A minibinder for a phage homing endonuclease, round by round

The starting design was a 68-residue minibinder that sat with one β-strand alongside a strand of its target, a homing endonuclease from an unclassified Caudoviricetes virus (possibly just one domain of the protein).

Target sequence: MVNYILYEHVNKINGKKYIGITNDKTIRWRNNGIAYNPYGKYESKFWYAIQKYGWDNFEHNILLDNLTFEEACEREKKRFQSMI

Starting binder sequence: QDFSIEELLEKLAPSFSVDMVYNFEDDVYPVEFYDRKTGKIYPFKFKKENQKGFKDSLQELYEEEKLQ

A model of the two together, with the target as the first chain:
């Protein structure tokens, strides 16, 4: 059974948040957030923030664990809606 | 052969890590599959109201992996 987490990265300097889900936190959070680099394919506010503020100046938190894919999608959507 | 999305995700999990971030503006989940061995990234989109495109993409990825 594949386990998904709902997670966040909170910018310690300005409080802004990135929310995501993954089945492999180790891979997703690797190498100071290199996975978030779009390599010029599009503009990424989060990748820009990582470069500007530094990966270690974010809090990296697991919000929910042991989710199915469908549960993770629903909980991520609700989390975004609650942040407005 | 007609696997469900859940079955395909289980079949792909040993080889790929998955990440998604909800896009509120379009009500869609951009999904990234990262091949742990090669580092190649496969971008897909998941939309709850119309899941066929995502399912087809997963099926193609699974078939491609089996040929390697």
């Amino acid at each position: 059974m594949v386990n998904y987490i709902l997670y966040e990265h909170v910018n310690k300097i300005n409080g802004k948040k990135y929310i995501g889900i993954t089945n492999d936190k180790t891979i997703r959070w690797r190498n100071n957030g290199i996975a978030y680099n779009p390599y010029g394919k599009y503009e990424s506010k989060f990748w820009y923030a990582i470069q500007k503020y530094g990966w270690d100046n974010f809090e990296h938190n697991i919000l929910l664990d042991n989710l199915t894919f469908e549960e993770a999608c629903e909980r991520e959507k609700k989390r975004f809606q609650s942040m407005i | 052969q007609d696997f469900s999305i859940e079955e395909l995700l289980e079949k792909l999990a040993p080889s790929f890590s998955v990440d998604m971030v909800y896009n509120f503006e379009d009500d869609v989940y951009p999904v990234e599959f990262y091949d742990r061995k090669t580092g190649k990234i496969y971008p897909f989109k998941f939309k709850k109201e119309n899941q066929k495109g995502f399912k087809d993409s997963l099926q193609e990825l699974y078939e491609e992996e089996k040929l390697q």

Binder V18 and M20 formed backbone hydrogen bonds with target N23 and I21. Binder I5, L9, M20, F46 and F54 gathered around target F69, while Y22 and Y29 lay against the helix carrying target C73, E76, K77 and F80. Salt bridges joined binder D19 and E32 to target R28, binder D27 to target K77, and binder R36 to target D24.

Nothing was measured in a lab: every structure was predicted, and every effect was judged from the computed interface. In each round, a script made substitutions in the parent, meaning the best binder so far.

Round 1 tried M20I/Y22L/D27G. Binder M20 had touched target I21, F69 and C73, Y22 had rested on target E76, K77 and F80, and D27 had paired with target K77. The set was predicted to diminish binding sharply. Isoleucine kept the backbone bond but lost C73, and neither leucine nor glycine held K77. A weaker grip on the target helix was a likely cause, though no single substitution could be blamed.

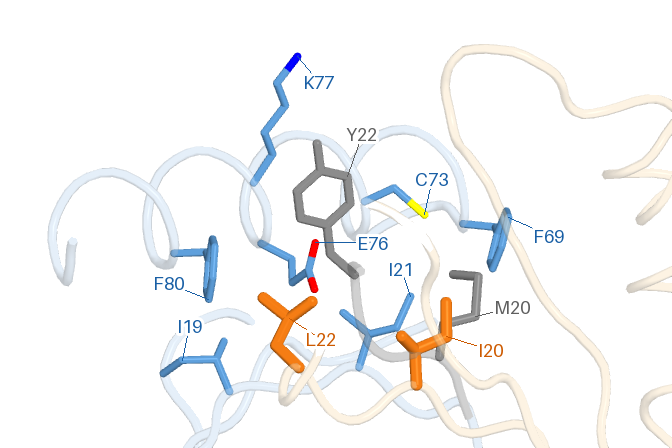
M20I and Y22L near target I21, F69, C73, K77 and F80, with old side chains gray, new ones orange and target residues blue. Only one of the repeated predictions is pictured each time, with dashes for its possible hydrogen bonds; a bond that most other predictions lack is treated as absent in the text.

Round 2 made E10F/M20W, replacing a helix residue that touched target V2 and the methionine lying against target I21, F69 and C73. Predicted binding fell steeply, and the binder could not be placed reliably. Tryptophan may have been too bulky for the space beside the paired strands, but there were no trustworthy contacts to check.

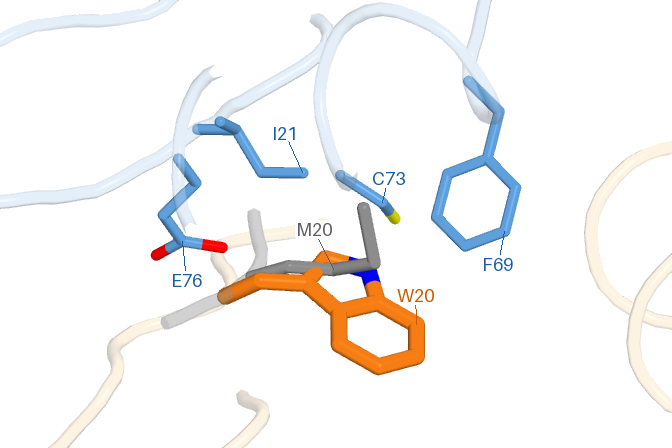
M20W with target I21, F69, C73 and E76.

In round 3 came A13P/R36V/F46P. Binder A13 had touched target V2, R36 had paired with target D24, and F46 had covered target F69 and C73. These substitutions were predicted to diminish binding greatly, leaving the placement uncertain. Proline lacks a backbone amide hydrogen and may have disrupted both a helix and a strand, while valine could not form a salt bridge.

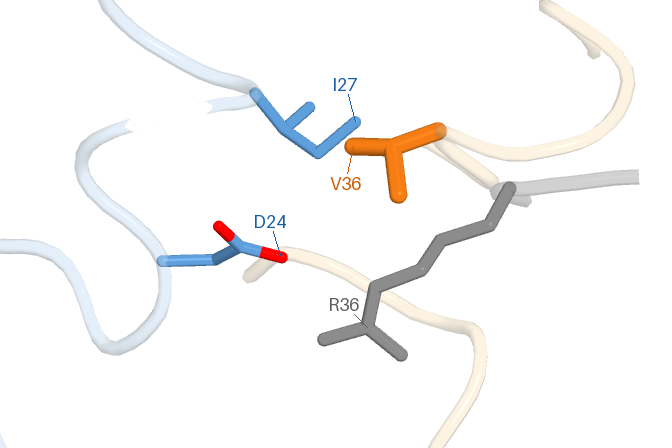
R36V laid onto the parent's pose, beside target D24 and I27.

Round 4 tested F46L alone, at the binder ring that spanned target F69 and C73. It was predicted to diminish binding. Leucine still met F69 but no longer reached C73, suggesting that this site needed the breadth of a ring as well as hydrophobicity.

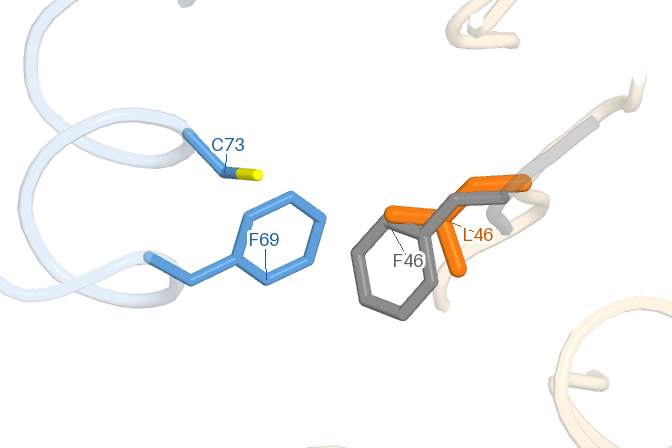
F46L next to target F69 and C73.

Round 5 introduced E49D/S57G at loop and helix positions that had no lasting contact with the target. Predicted binding was essentially unchanged. The new residues also stayed clear of the target, which probably explained the tolerance, and the parent was retained.

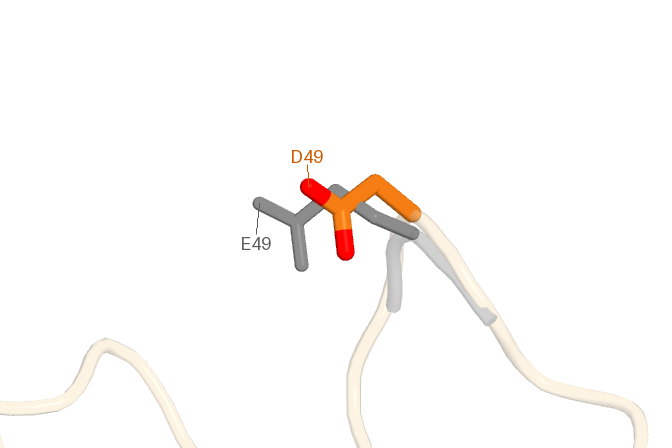
E49D, with no target residue near enough to be drawn.

Round 6 combined E10D/M20L/D27S. Binder E10 had touched target V2, M20 had met target I21, F69 and C73, and D27 had paired with target K77. A large drop in binding was predicted, with no dependable placement. Serine removed the charge facing K77, and branched leucine may have fitted poorly where methionine could flex, but these explanations could not be separated.

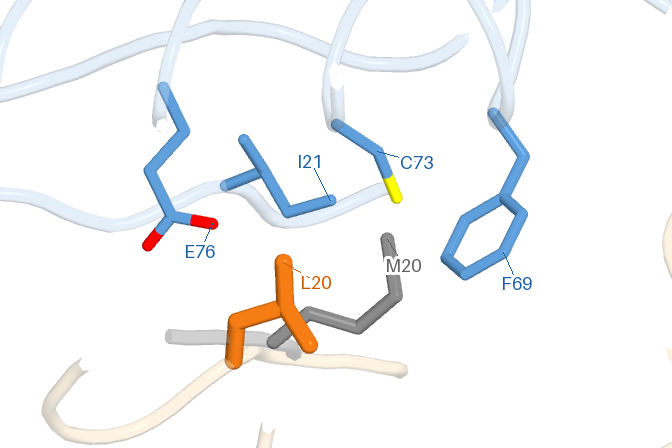
M20L among target I21, F69, C73 and E76.

Round 7 tried V21A/Y29F/K48L. Binder V21 had leaned on target Y18 and F80, Y29 had touched target C73 and hydrogen-bonded to its backbone, and K48 had only grazed target E74. The combination was predicted to boost binding and became the parent. Alanine made little contact, but F29 lay against target I21 and C73, L48 settled on target C73 and E74, and binder Q51 gained a hydrogen bond to target E70. More nonpolar cover around C73 plausibly outweighed the lost tyrosine bond, although the credit belonged to the set.

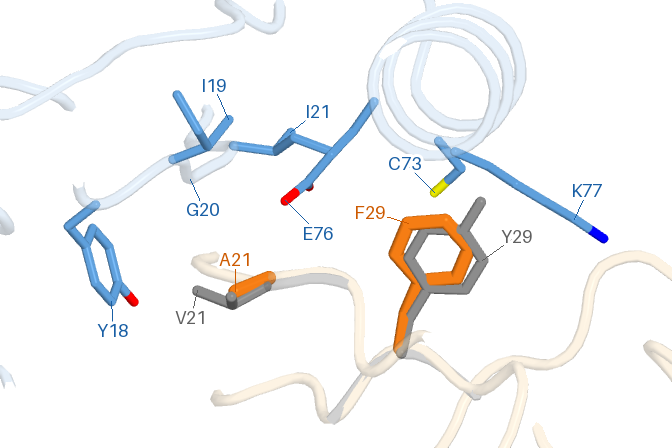
Y29F and V21A with target Y18, I19, I21, C73 and E76.

Round 8 made F46Y/E49M, changing the ring over target F69 and C73 and a loop residue that brushed target K77. The pair was predicted to diminish binding. Tyrosine kept the ring's contacts and methionine made no lasting ones, but binder L48 left target C73 and E74, and binder Q51 lost its bond to target E70. Either substitution might have shifted that stretch of the binder.

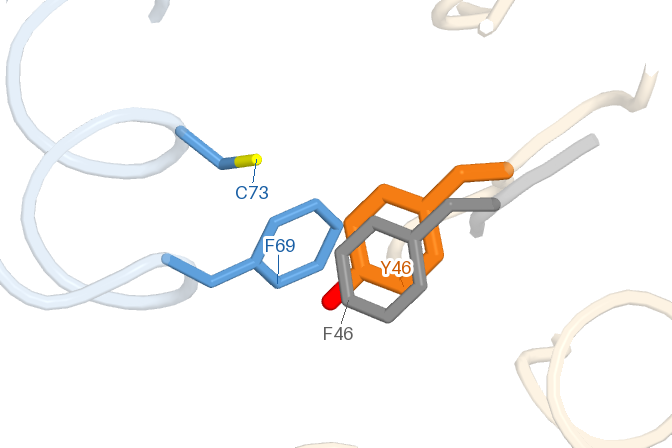
F46Y beside target F69 and C73.

Round 9 changed the same residues, one on target F69 and C73 and the other near target K77, with F46H/E49D. Binding was again predicted to diminish. Histidine reached only F69, and the contacts of binder L48 and Q51 vanished, although binder I5 picked up target F69. Since E49D had been tolerated in round 5, the smaller, more polar ring was the likelier cause.

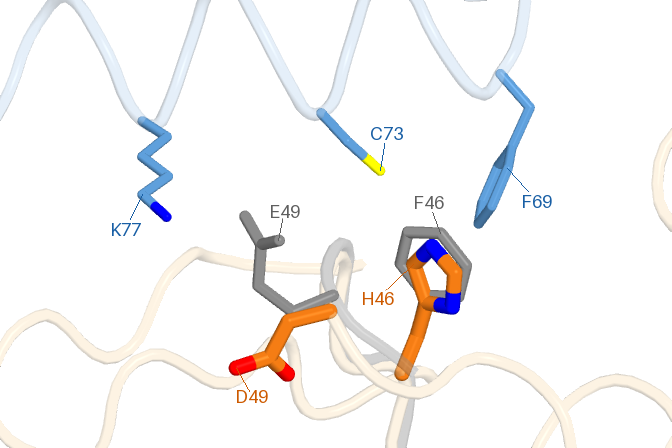
F46H and E49D with target F69, C73 and K77.

Round 10 brought Y34R/F46L/Q51P. Binder Y34 had lain on target I27 and R30, F46 on target F69 and C73, and Q51 had bonded to target E70. Together they were predicted to diminish binding. Arginine hydrogen-bonded to the backbone of target A35 but sat near the like charge of target R28. Leucine missed C73, proline lost E70, and binder L48 slipped off target E74. F46L had already been unfavorable alone, so arginine's own effect remained unclear.

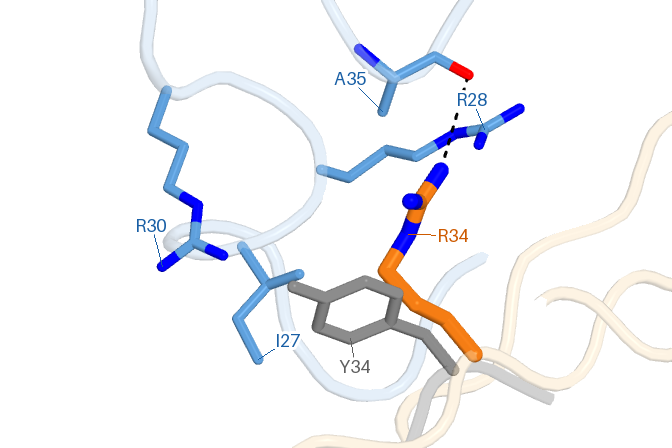
Y34R near target I27, R28, R30 and A35.

Round 11 tested D27N, at the binder's salt bridge to target K77. The prediction was for diminished binding. Asparagine still hydrogen-bonded to K77, while binder Q51 lost its bond to target E70. Because asparagine has nearly the shape of aspartate, the negative charge itself appeared to matter.

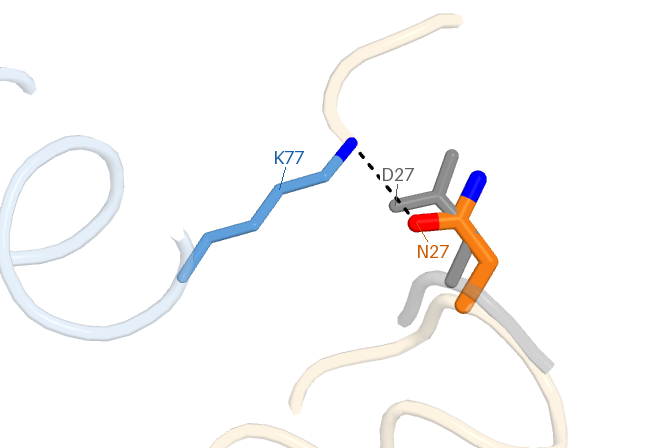
D27N facing target K77.

Round 12 paired E10W/A21Q. Binder E10 had touched target M1 and V2, and A21 had skimmed target Y18, I19 and E76. Predicted binding held about level, so the parent stayed. Tryptophan touched V2, and glutamine lay against Y18 and hydrogen-bonded to it. These sites seemed to have room for larger residues without rewarding them.

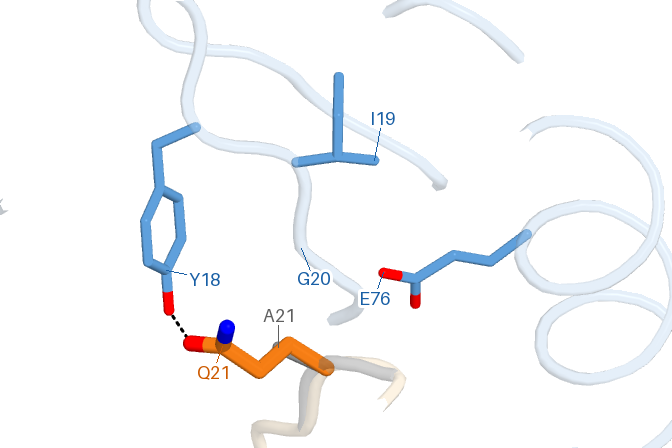
A21Q with target Y18, I19, G20 and E76.

Round 13 tried E10Q/Y34R/R36E. Binder E10 had met target M1 and V2, Y34 had rested on target I27 and R30, and R36 had paired with target D24. The set was predicted to diminish binding severely. Glutamine kept V2, arginine hardly reached target A35, and glutamate lay on I27 without a salt bridge. Binder S17 also lost D24. Reversing the charge near that aspartate was a plausible cause, though it was not tested alone.

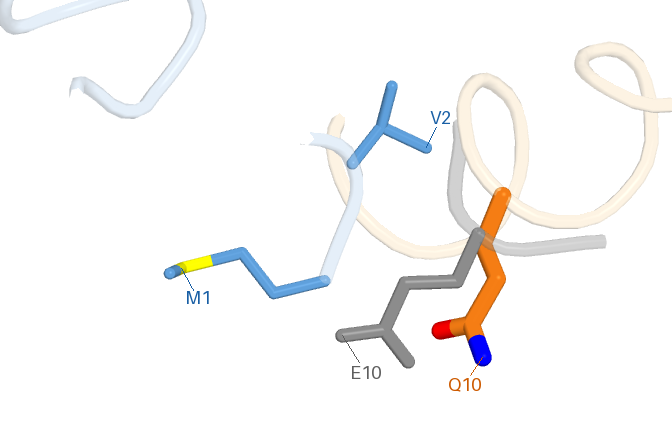
E10Q beside target M1 and V2.

Round 14 made E32D/F46L/L48V. Binder E32 had paired with target R28, F46 had covered target F69 and C73, and L48 had touched target C73 and E74. Diminished binding was predicted. Aspartate kept the salt bridge and added a hydrogen bond to target Y42, but leucine missed C73, valine only brushed target K77, and binder Q51 lost target E70. The smaller hydrophobic residues probably left C73 poorly covered.

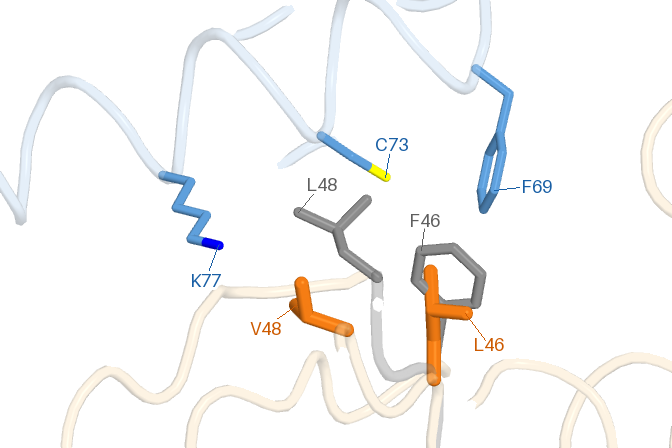
L48V and F46L with target F69, C73 and K77, the old binder laid onto the new pose.

Round 15 tested F24W/F29Y, altering the binder ring on target F80 and the one on target I21 and C73. This was predicted to diminish binding. Tryptophan stayed on F80, and tyrosine regained its bond to the C73 backbone but lost I21. Binder L48 and Q51 also lost their contacts. The hydroxyl may have hindered close packing around C73, although tryptophan could have contributed.

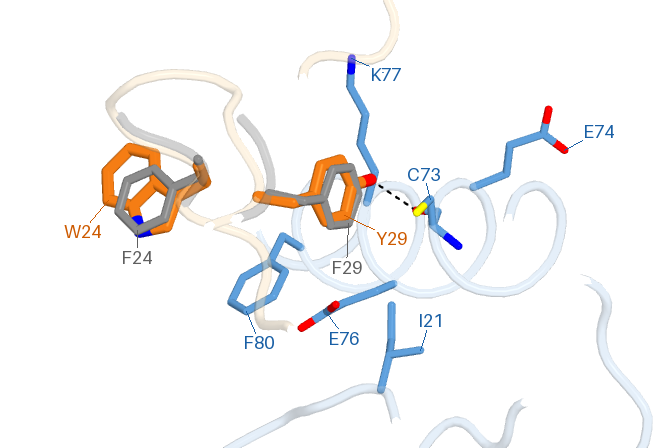
F29Y and F24W with target I21, C73, E74, K77 and F80.

Round 16 introduced M20A/K47R. In this parent, binder M20 touched target Y4, I21, F69 and C73, while K47 had no lasting target contact. The pair was predicted to boost binding and was carried forward. Alanine kept the backbone bond to I21 and the contact with F69, and arginine stayed off the target. The shorter contact list did not explain the gain. A small residue may have let the strands sit together more easily, which would fit the poor showing of sets containing isoleucine, leucine or tryptophan here, but M20A was never isolated.

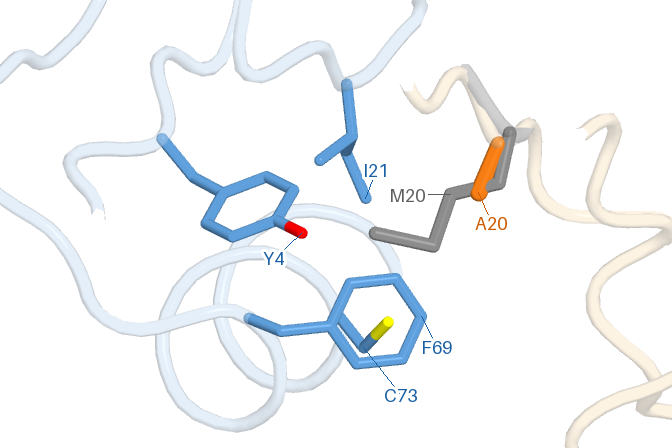
M20A among target Y4, I21, F69 and C73.

Round 17 made E10S, at a glutamate that touched target V2 and hydrogen-bonded to the backbone of target M1. No real change in binding was predicted, and the parent remained. Serine lost the bond and only grazed V2, suggesting that these contacts with the target's tip contributed little.

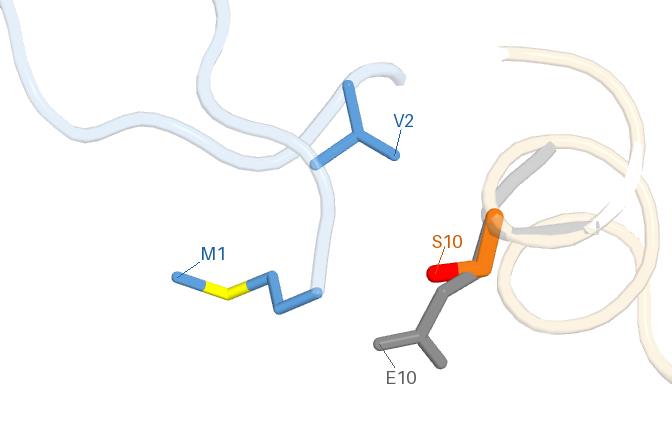
E10S near target M1 and V2.

Round 18 combined V31L/R36H. Binder V31 had just reached target F69, and R36 had paired with target D24. The substitutions were predicted to diminish binding. Leucine pressed on F69, but binder A20 lost F69, F29 lost target I21, and L48 lost target C73. Histidine scarcely met D24, though binder S17 gained a hydrogen bond to it. Crowding by leucine and the missing salt bridge were both plausible causes.

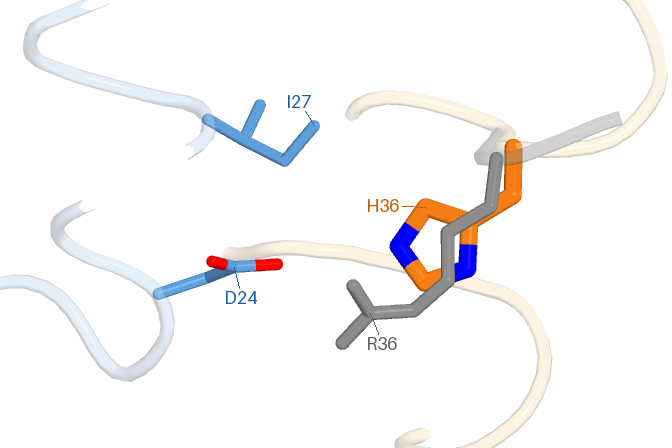
R36H beside target D24 and I27.

Round 19 tested Y34R alone, replacing the binder ring on target I27 and R30. It was predicted to boost binding and became the parent. Arginine's only notable interaction was its closeness to the like-charged target R28, so its own contacts did not account for the gain. Binder D19 traded a hydrogen bond with target Y7 for one with target T22, V31 settled on target F69, and S17 left target D24 and I27, hinting at a shift in seating. The losses in rounds 10 and 13 therefore probably came from the accompanying substitutions, although the parent had also changed.

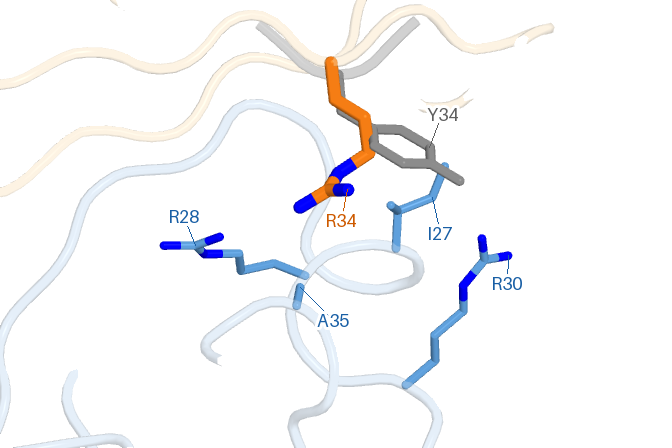
Y34R with target I27, R28, R30 and A35.

That design was the best overall. It carried M20A/V21A/Y29F/Y34R/K47R/K48L, had a confidently modelled interface, and was predicted to bind far better than the starting design.

Final binder sequence: QDFSIEELLEKLAPSFSVDAAYNFEDDVFPVEFRDRKTGKIYPFKFRLENQKGFKDSLQELYEEEKLQ

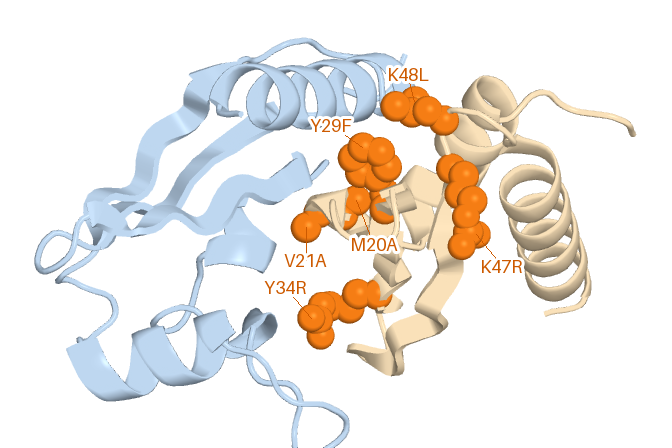
The whole final complex, with the target pale blue, the binder pale orange and side chains that differ from the start as orange spheres.

For this target, the predictions favored a binder strand paired with target I21 to N23, beside close nonpolar packing over target F69 and C73. At binder position 46 they preferred phenylalanine to every alternative tried. Phenylalanine at 29, leucine at 48 and alanine at 20 suited the same patch, though each arrived with other substitutions. Binder L9, V31 and F54 completed the cover on F69, while Y22 and F24 lay on target F80.

Around that core, the predictions favored an acid at binder 27 for target K77 and, less directly, arginine at 36 for target D24. Acids at binder 19 and 32 faced target R28, and Q51 bonded to target E70. Arginine was preferred at 34 for reasons that remained unclear, while positions 10 and 21 looked permissive. The changes to avoid, judging by the predictions, were bulky or branched residues at 20, prolines within helices or strands, loss of the salt bridges to K77 and D24, and anything that pulled binder F46 or L48 away from target C73.